# Substitutions in a minibinder against an Actinomycetes toxin

The target is a toxin from Actinomycetes, or possibly one domain of it.

Target sequence: MQVHESALKRGLDADEVIRMWKEGTEETMIDDDEPPRYMRLAFDSAGRPWELGALSFGNGARYLVIHAMPARRSVVAKMQRRLK

Starting binder sequence: SRRELREKKRAFRRRLAFFRGLVAPSSNPEVRRAGRELLDAQERELRRARRAGEAERLFRRALKEFFRSVRAVAAR

The two are predicted to dock like this:
Amino acid sequence: MQVHESALKRGLDADEVIRMWKEGTEETMIDDDEPPRYMRLAFDSAGRPWELGALSFGNGARYLVIHAMPARRSVVAKMQRRLK
Amino acid sequence: SRRELREKKRAFRRRLAFFRGLVAPSSNPEVRRAGRELLDAQERELRRARRAGEAERLFRRALKEFFRSVRAVAAR
Repeated sequence: MQVHESALKRGLDADEVIRMWKEGTEETMIDDDEPPRYMRLAFDSAGRPWELGALSFGNGARYLVIHAMPARRSVVAKMQRRLK
Repeated sequence: SRRELREKKRAFRRRLAFFRGLVAPSSNPEVRRAGRELLDAQERELRRARRAGEAERLFRRALKEFFRSVRAVAAR
């Protein structure tokens, strides 16, 4: 698993991004391009929610994390709908 | 250390608040009850933790428990 520089812009270091991706949940396909892109909800060491985005290679055998940002309200709303 | 323990408890409590916010607006009373009961139990375990390592292990385990348990109820 790899972390692209673009996922480090908001203060997470690569080791933290790797841990957060592995522990991440609520995976959603963002697009089905080649390679396809997935999003996971994860939490940093302070307990704050983040959206992580990654390219999937070999049908999930490897990931390249390319995006990390604080979770947006739309992601929270989607999760609330999934729990109805 | 005690400072590390306090920091881990604060992080865990922040995440608990996030999940309480996910379950509270559910129109499904089973989801609300299962979520409240699980999150209350996790908070009780956190209060009993005396070392940062204990709190960290609870923090990682609790995430998986929430989605496994509460989503199973929501899927019925």

Every structure and outcome here, and so every statement about binding, is computed rather than measured.

## Helices 1 and 3 around the target's Phe43

Q: How do A11R and R15F, both in binder helix 1, compare with the starting design?

A: The variant is far inferior by the score. Originally, binder Ala11 rests against target Ala46, and Arg15 against target Phe43. Afterwards the binder cannot be placed reliably. Crowding is conceivable, but neither substitution can be singled out.

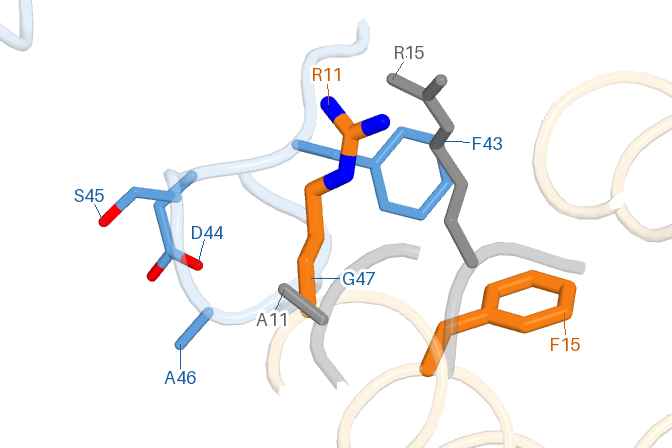
A11R and R15F near target Phe43 and Ala46, with old side chains in gray, new ones in orange and target residues in blue. In every panel, a dashed line is a polar contact in that particular model; the text follows the consensus of the predictions, so the two can differ.

Q: What follows from R14S in helix 1 with F67R in helix 3?

A: This pair is also far inferior by the score. Binder Arg14 normally hydrogen-bonds to the backbone of target Ala46 and lies along Gly47 and Arg48, while binder Phe67 covers target Thr25 and Glu26. Serine has less reach, and arginine replaces a flat ring with a flexible, charged chain. No dependable complex emerges to show which matters more.

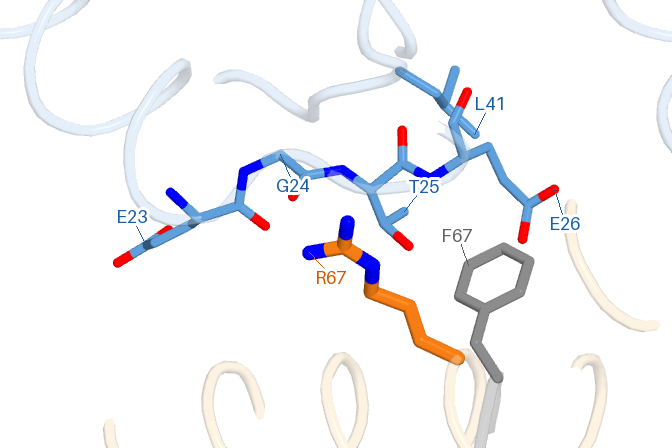
F67R near target Thr25 and Glu26, with the variant laid onto the earlier pose.

Q: What does L63Q do in helix 3?

A: It is superior by the score and becomes the incumbent, the design that subsequent variants build on. Leu63 touches target Phe43. Glutamine keeps that contact and adds a hydrogen bond to the backbone of target Glu23, while binder Arg71 gains one to target Thr25. The site seems to suit a side chain that can pack and also offer a polar tip.

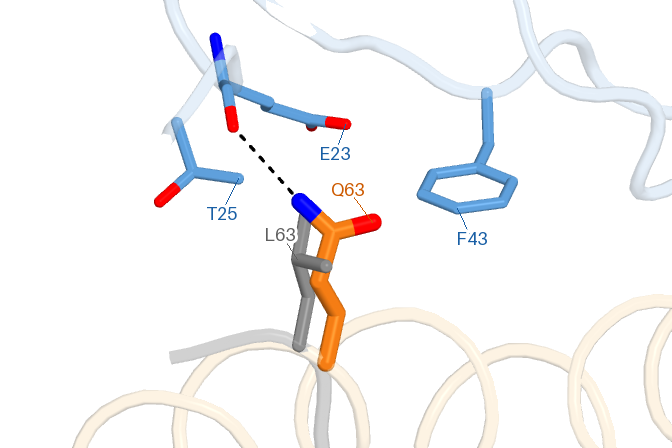
L63Q beside target Glu23, Thr25 and Phe43.

Q: How does A11G in helix 1 fare with Q63I in helix 3?

A: By the score it is far inferior, with no reliable placement. Glycine removes the methyl group that meets target Ala46 and tends to destabilize helices. Isoleucine cannot make Gln63's hydrogen bond to target Glu23. Either loss could contribute.

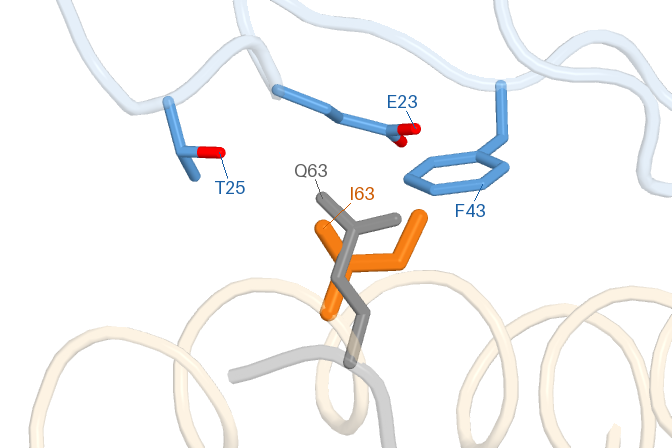
Q63I beside target Glu23, Thr25 and Phe43.

Q: What is the effect of R15M in helix 1 with L38M in helix 2?

A: The variant is superior by the score, and both substitutions join Gln63 in the incumbent. Met15 meets target Phe43 as arginine does, but is uncharged and plausibly better suited to an aromatic surface. Binder position 38 has no consistent target contact before or after, though a contribution cannot be excluded.

Neighbors also adjust. Binder Gln63 moves its hydrogen bond from the backbone of target Glu23 to that of Phe43. Binder Leu22 gains target Met79, binder Phe67 trades target Glu26 for Gly24, and binder Pro25 loses a contact with target Gln80.

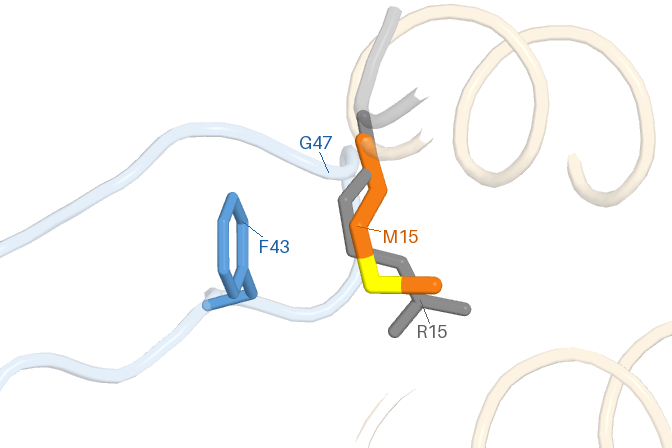
R15M beside target Phe43 and Gly47.

## Helix 3 between the target's Glu23 and Gly47

Q: What happens with F59S and R60E, adjacent in helix 3?

A: The result is far inferior by the score. Binder Phe59 lies on target Gly47, a contact serine does not maintain. Arg60 forms a salt bridge with target Glu23, whereas glutamate puts two negative charges together. Binder Ser26 and Gln63 also lose their hydrogen bonds to the target backbone. Lost packing and repulsion are both plausible causes.

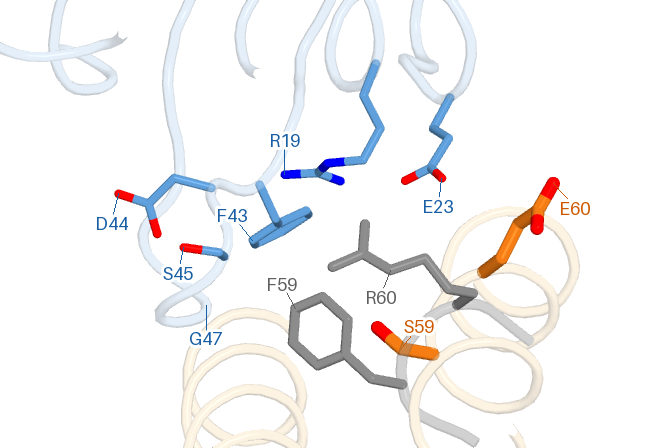
F59S and R60E with target Arg19, Glu23 and Gly47.

Q: How does Q63N, a shorter amide in helix 3, compare?

A: It is inferior by the score. Gln63 both touches target Phe43 and bonds to its backbone. Asn63 does neither, bonding to the backbone of target Glu23 instead. Binder Phe67 also leaves target Phe43, and binder Val73 leaves target Leu83. Glutamine's extra methylene apparently lets it pack and hydrogen-bond at once.

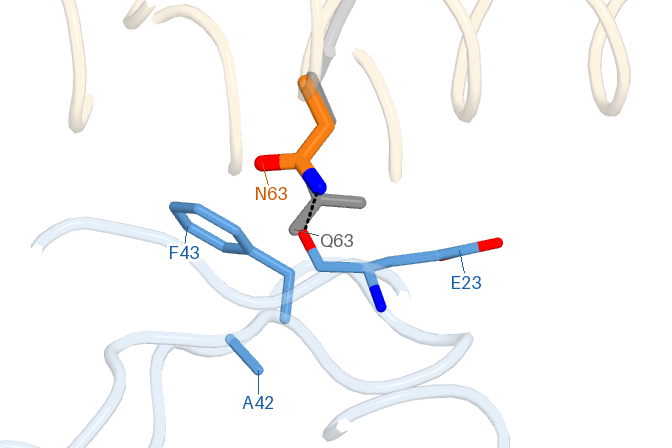
Q63N beside target Glu23, Ala42 and Phe43.

Q: What comes of F18Q in helix 1 with Q63E in helix 3?

A: The pair is far inferior by the score. Binder Phe18 normally sits among target Leu41, Phe43, Pro49 and Val76. The variant docks differently, with Gln18 bonding to the backbone of target Glu34 and Pro35, and Glu63 leaving target Phe43 for Phe57. Losing the ring, charging position 63, or both may undermine the original arrangement.

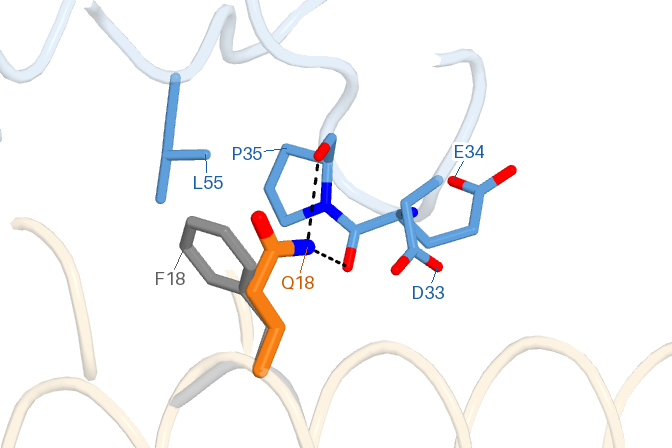
F18Q near target Glu34 and Pro35, with the old binder laid onto the new pose.

Q: What does F59I do on its own in helix 3?

A: By the score, it is far inferior. Isoleucine is hydrophobic too, yet it fails to hold Phe59's contact with target Gly47. Binder Gln63 loses its bond to target Phe43, and binder Val73 its contact with target Leu83. Glycine leaves its backbone exposed, and a broad ring probably covers that surface better than isoleucine or serine.

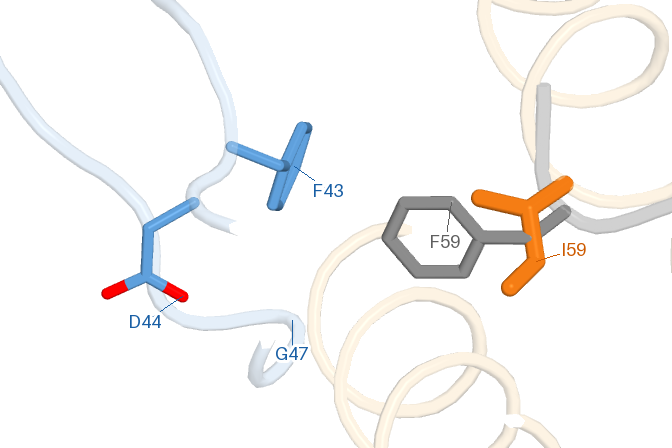
F59I near target Phe43, Asp44 and Gly47.

## The hydrophobic patch and the target's C-terminal helix

Q: How does F18M in helix 1 fare with V73T in helix 3?

A: It proves far inferior by the score. Met18 keeps Phe18's contacts with target Phe43 and Pro49 but loses Leu41 and Val76. Thr73, like valine, touches target Leu83. Thinner coverage of the patch is the more visible explanation, although threonine's polarity may also carry a cost.

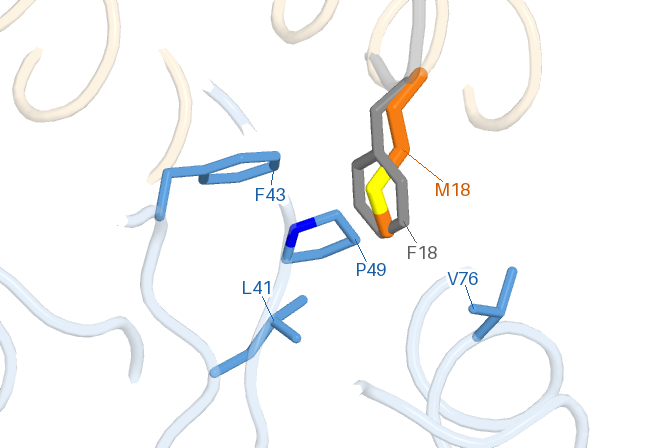
F18M among target Leu41, Phe43, Pro49 and Val76.

Q: What follows from R14Y and L22Y in helix 1?

A: The variant is far inferior by the score, and its position on the target is uncertain. In the incumbent, Arg14 bonds to target Ala46 and Leu22 meets target Met79. Stiff, bulky tyrosines may fit these sites poorly, but there are no trustworthy new contacts to examine.

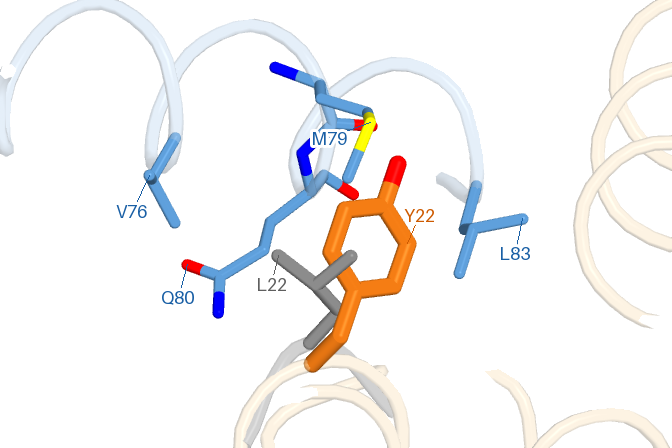
L22Y near target Val76, Met79, Gln80 and Leu83.

Q: How do Q63K and A74W in helix 3 compare with the incumbent?

A: Together they are far inferior by the score. Lys63 still touches target Phe43 but exchanges the backbone hydrogen bond for a salt bridge with target Glu23. Ala74 meets target Arg82, whereas Trp74 meets target Leu83, which binder Val70 and Val73 no longer touch. The new interactions may displace more useful ones.

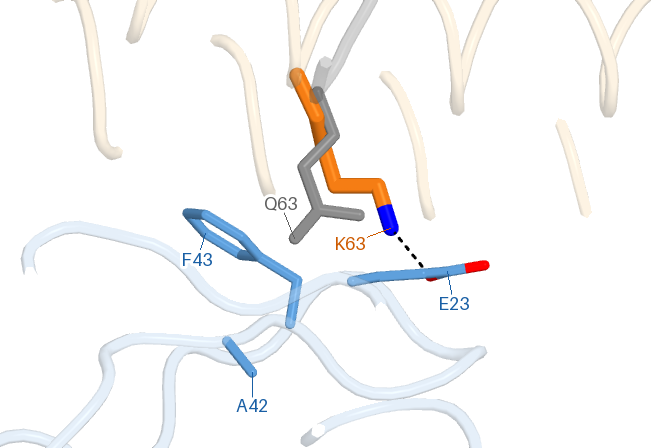
Q63K beside target Glu23, Ala42 and Phe43.

Q: What is the effect of G21N in helix 1 with S26D in the following loop?

A: By the score, the variant is far inferior. The backbone of binder Gly21 hydrogen-bonds to target Gln80, and binder Ser26 bonds to the backbone of target Leu83. Both bonds give way to glancing contacts. Asparagine may obstruct a close approach, and aspartate lacks serine's hydroxyl donor, but their effects are not separated.

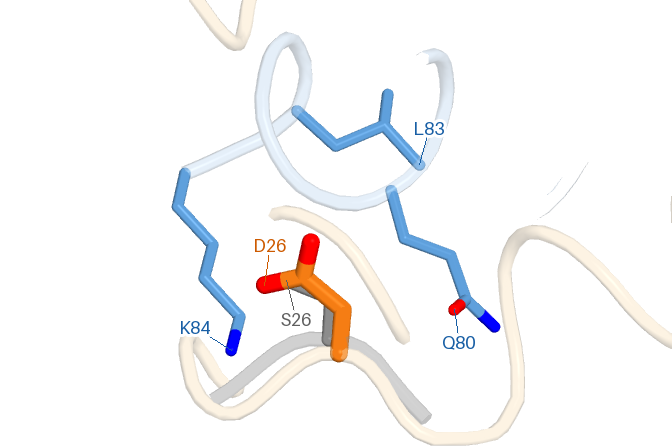
S26D near target Gln80, Leu83 and Lys84.

## The target loops at Ala46 and Thr25

Q: What does R14F do in helix 1?

A: It is inferior by the score. Phe14 keeps only the contact with target Gly47, losing arginine's hydrogen bond to Ala46 and its packing against Arg48. Removing a positive charge beside target Arg48 might seem helpful, but any relief appears smaller than the loss.

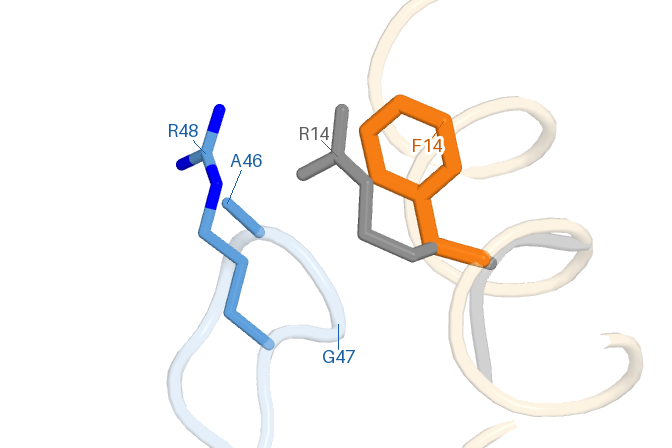
R14F beside target Ala46, Gly47 and Arg48.

Q: How does R71Q in helix 3 fare?

A: It is about level by the score and is not carried forward. In the incumbent, Arg71 only grazes target Thr25 and Glu26, while Gln71 hydrogen-bonds to Thr25. Such a bond may add little if water can satisfy the same groups.

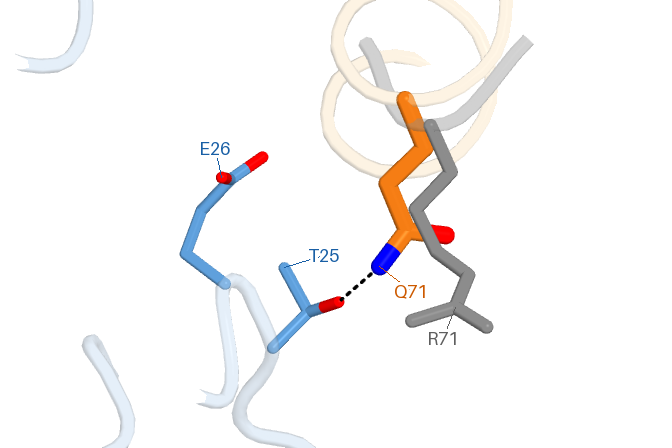
R71Q beside target Thr25 and Glu26.

Q: What happens with R14K in helix 1?

A: The two designs are comparable by the score, so Arg14 stays. Lysine lacks the hydrogen bond to target Ala46 but still lies along Gly47 and Arg48. Taken with R14F, this suggests that packing by a long, flexible side chain matters more than that bond.

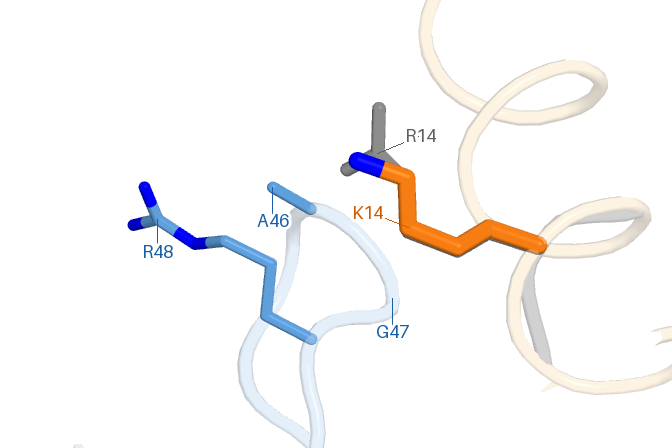
R14K beside target Ala46, Gly47 and Arg48.

## Packing at the target's Met79, Leu83 and Phe43

Q: What is the effect of L22F in helix 1?

A: It is far inferior by the score. Leu22 touches target Met79, while Phe22 also reaches Val76, Gln80 and Leu83, and its backbone bonds to Gln80. Binder Gln63 gains a bond to target Glu23, but binder Ser26 loses its bond to target Leu83. The ring may displace the binder's loop, though the contacts do not fully explain so large a drop.

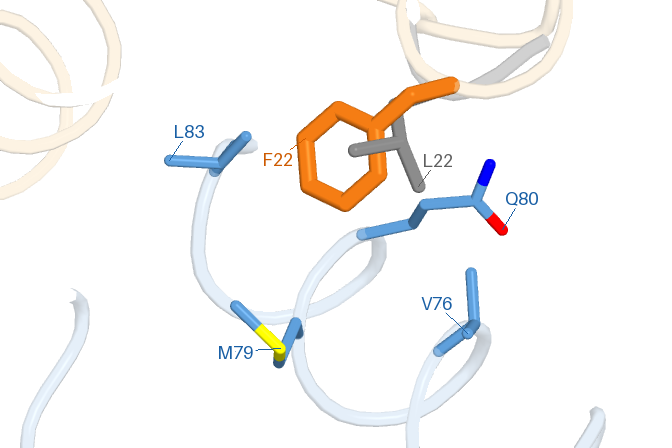
L22F against target Val76, Met79, Gln80 and Leu83.

Q: How does M15A in helix 1 compare?

A: By the score, it is far inferior. Both side chains touch target Phe43, so no lost partner explains the result. Alanine presumably covers less of the ring. Since binder Met38 is unchanged, the side chain at position 15 matters in its own right.

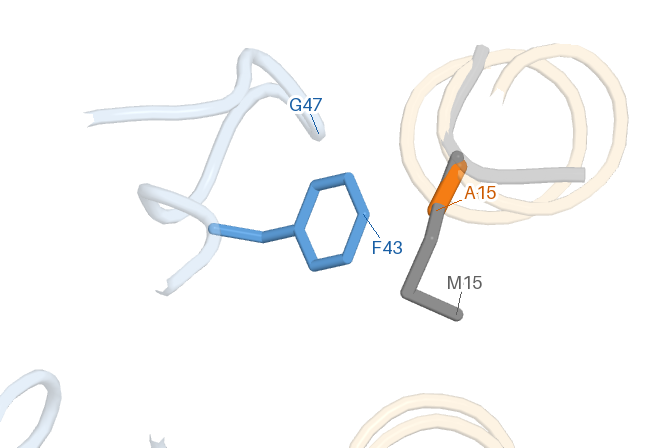
M15A beside target Phe43 and Gly47.

Q: What comes of N28D in the loop after helix 1 with V70M in helix 3?

A: The variant is superior by the score and becomes the incumbent. Asn28 skims target Leu83 and Lys84, and Asp28 skims only Lys84. Met70 meets target Met79 and Leu83, just as valine does, and binder Gln63 gains a hydrogen bond to target Glu23. Methionine may fill the space better, and aspartate may be weakly attracted to the lysine, but neither is tested alone.

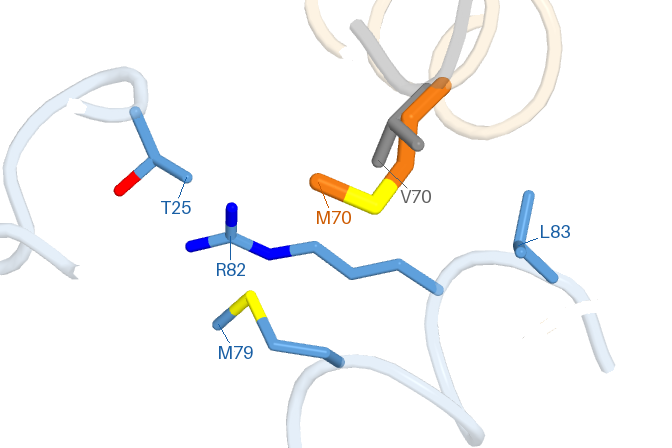
V70M near target Met79, Arg82 and Leu83.

## The whole interface

The best design carries R15M, N28D, L38M, L63Q and V70M. It is far superior to the start by the score, and its interface is predicted with confidence.

Final binder sequence: SRRELREKKRAFRRMLAFFRGLVAPSSDPEVRRAGREMLDAQERELRRARRAGEAERLFRRAQKEFFRSMRAVAAR

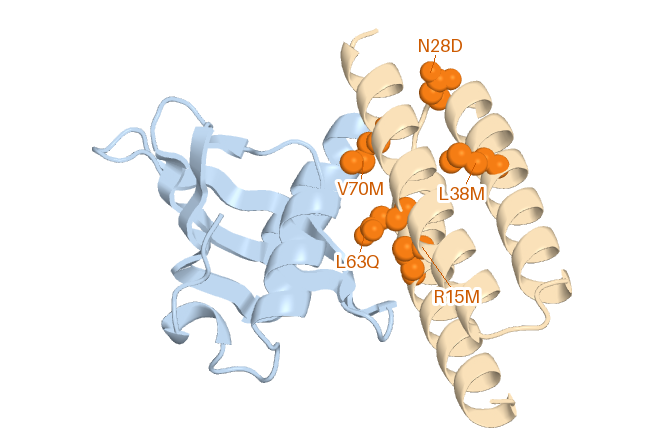
The final complex, with the target in pale blue, the binder in pale orange and side chains that differ from the start as orange spheres.

The predictions favor a binder that surrounds target Phe43 with substantial hydrophobic side chains: Met15, Phe18, Phe19 and Phe67, with Phe18 extending to target Leu41, Pro49 and Val76. Beside them, binder position 63 suits glutamine, a neutral amide long enough to pack on target Phe43 while bonding to its backbone and to target Glu23.

Around this center, the models favor a ring at binder position 59 over target Gly47, and arginine or lysine at 14. Binder Leu22, Met70 and Val73 cover the surface formed by target Met79 and Leu83. The binder's Arg60 salt bridge, small Ala11, and hydrogen-bonding Gly21 and Ser26 also look worth keeping, though that evidence comes from paired substitutions.

For predicted binding, the changes to avoid are shrinking binder Met15 or Gln63, removing the rings at 18, 59 or 67, placing a negative charge against target Glu23, and putting aromatics at binder positions 14 or 22, even where a ring touches more of the target.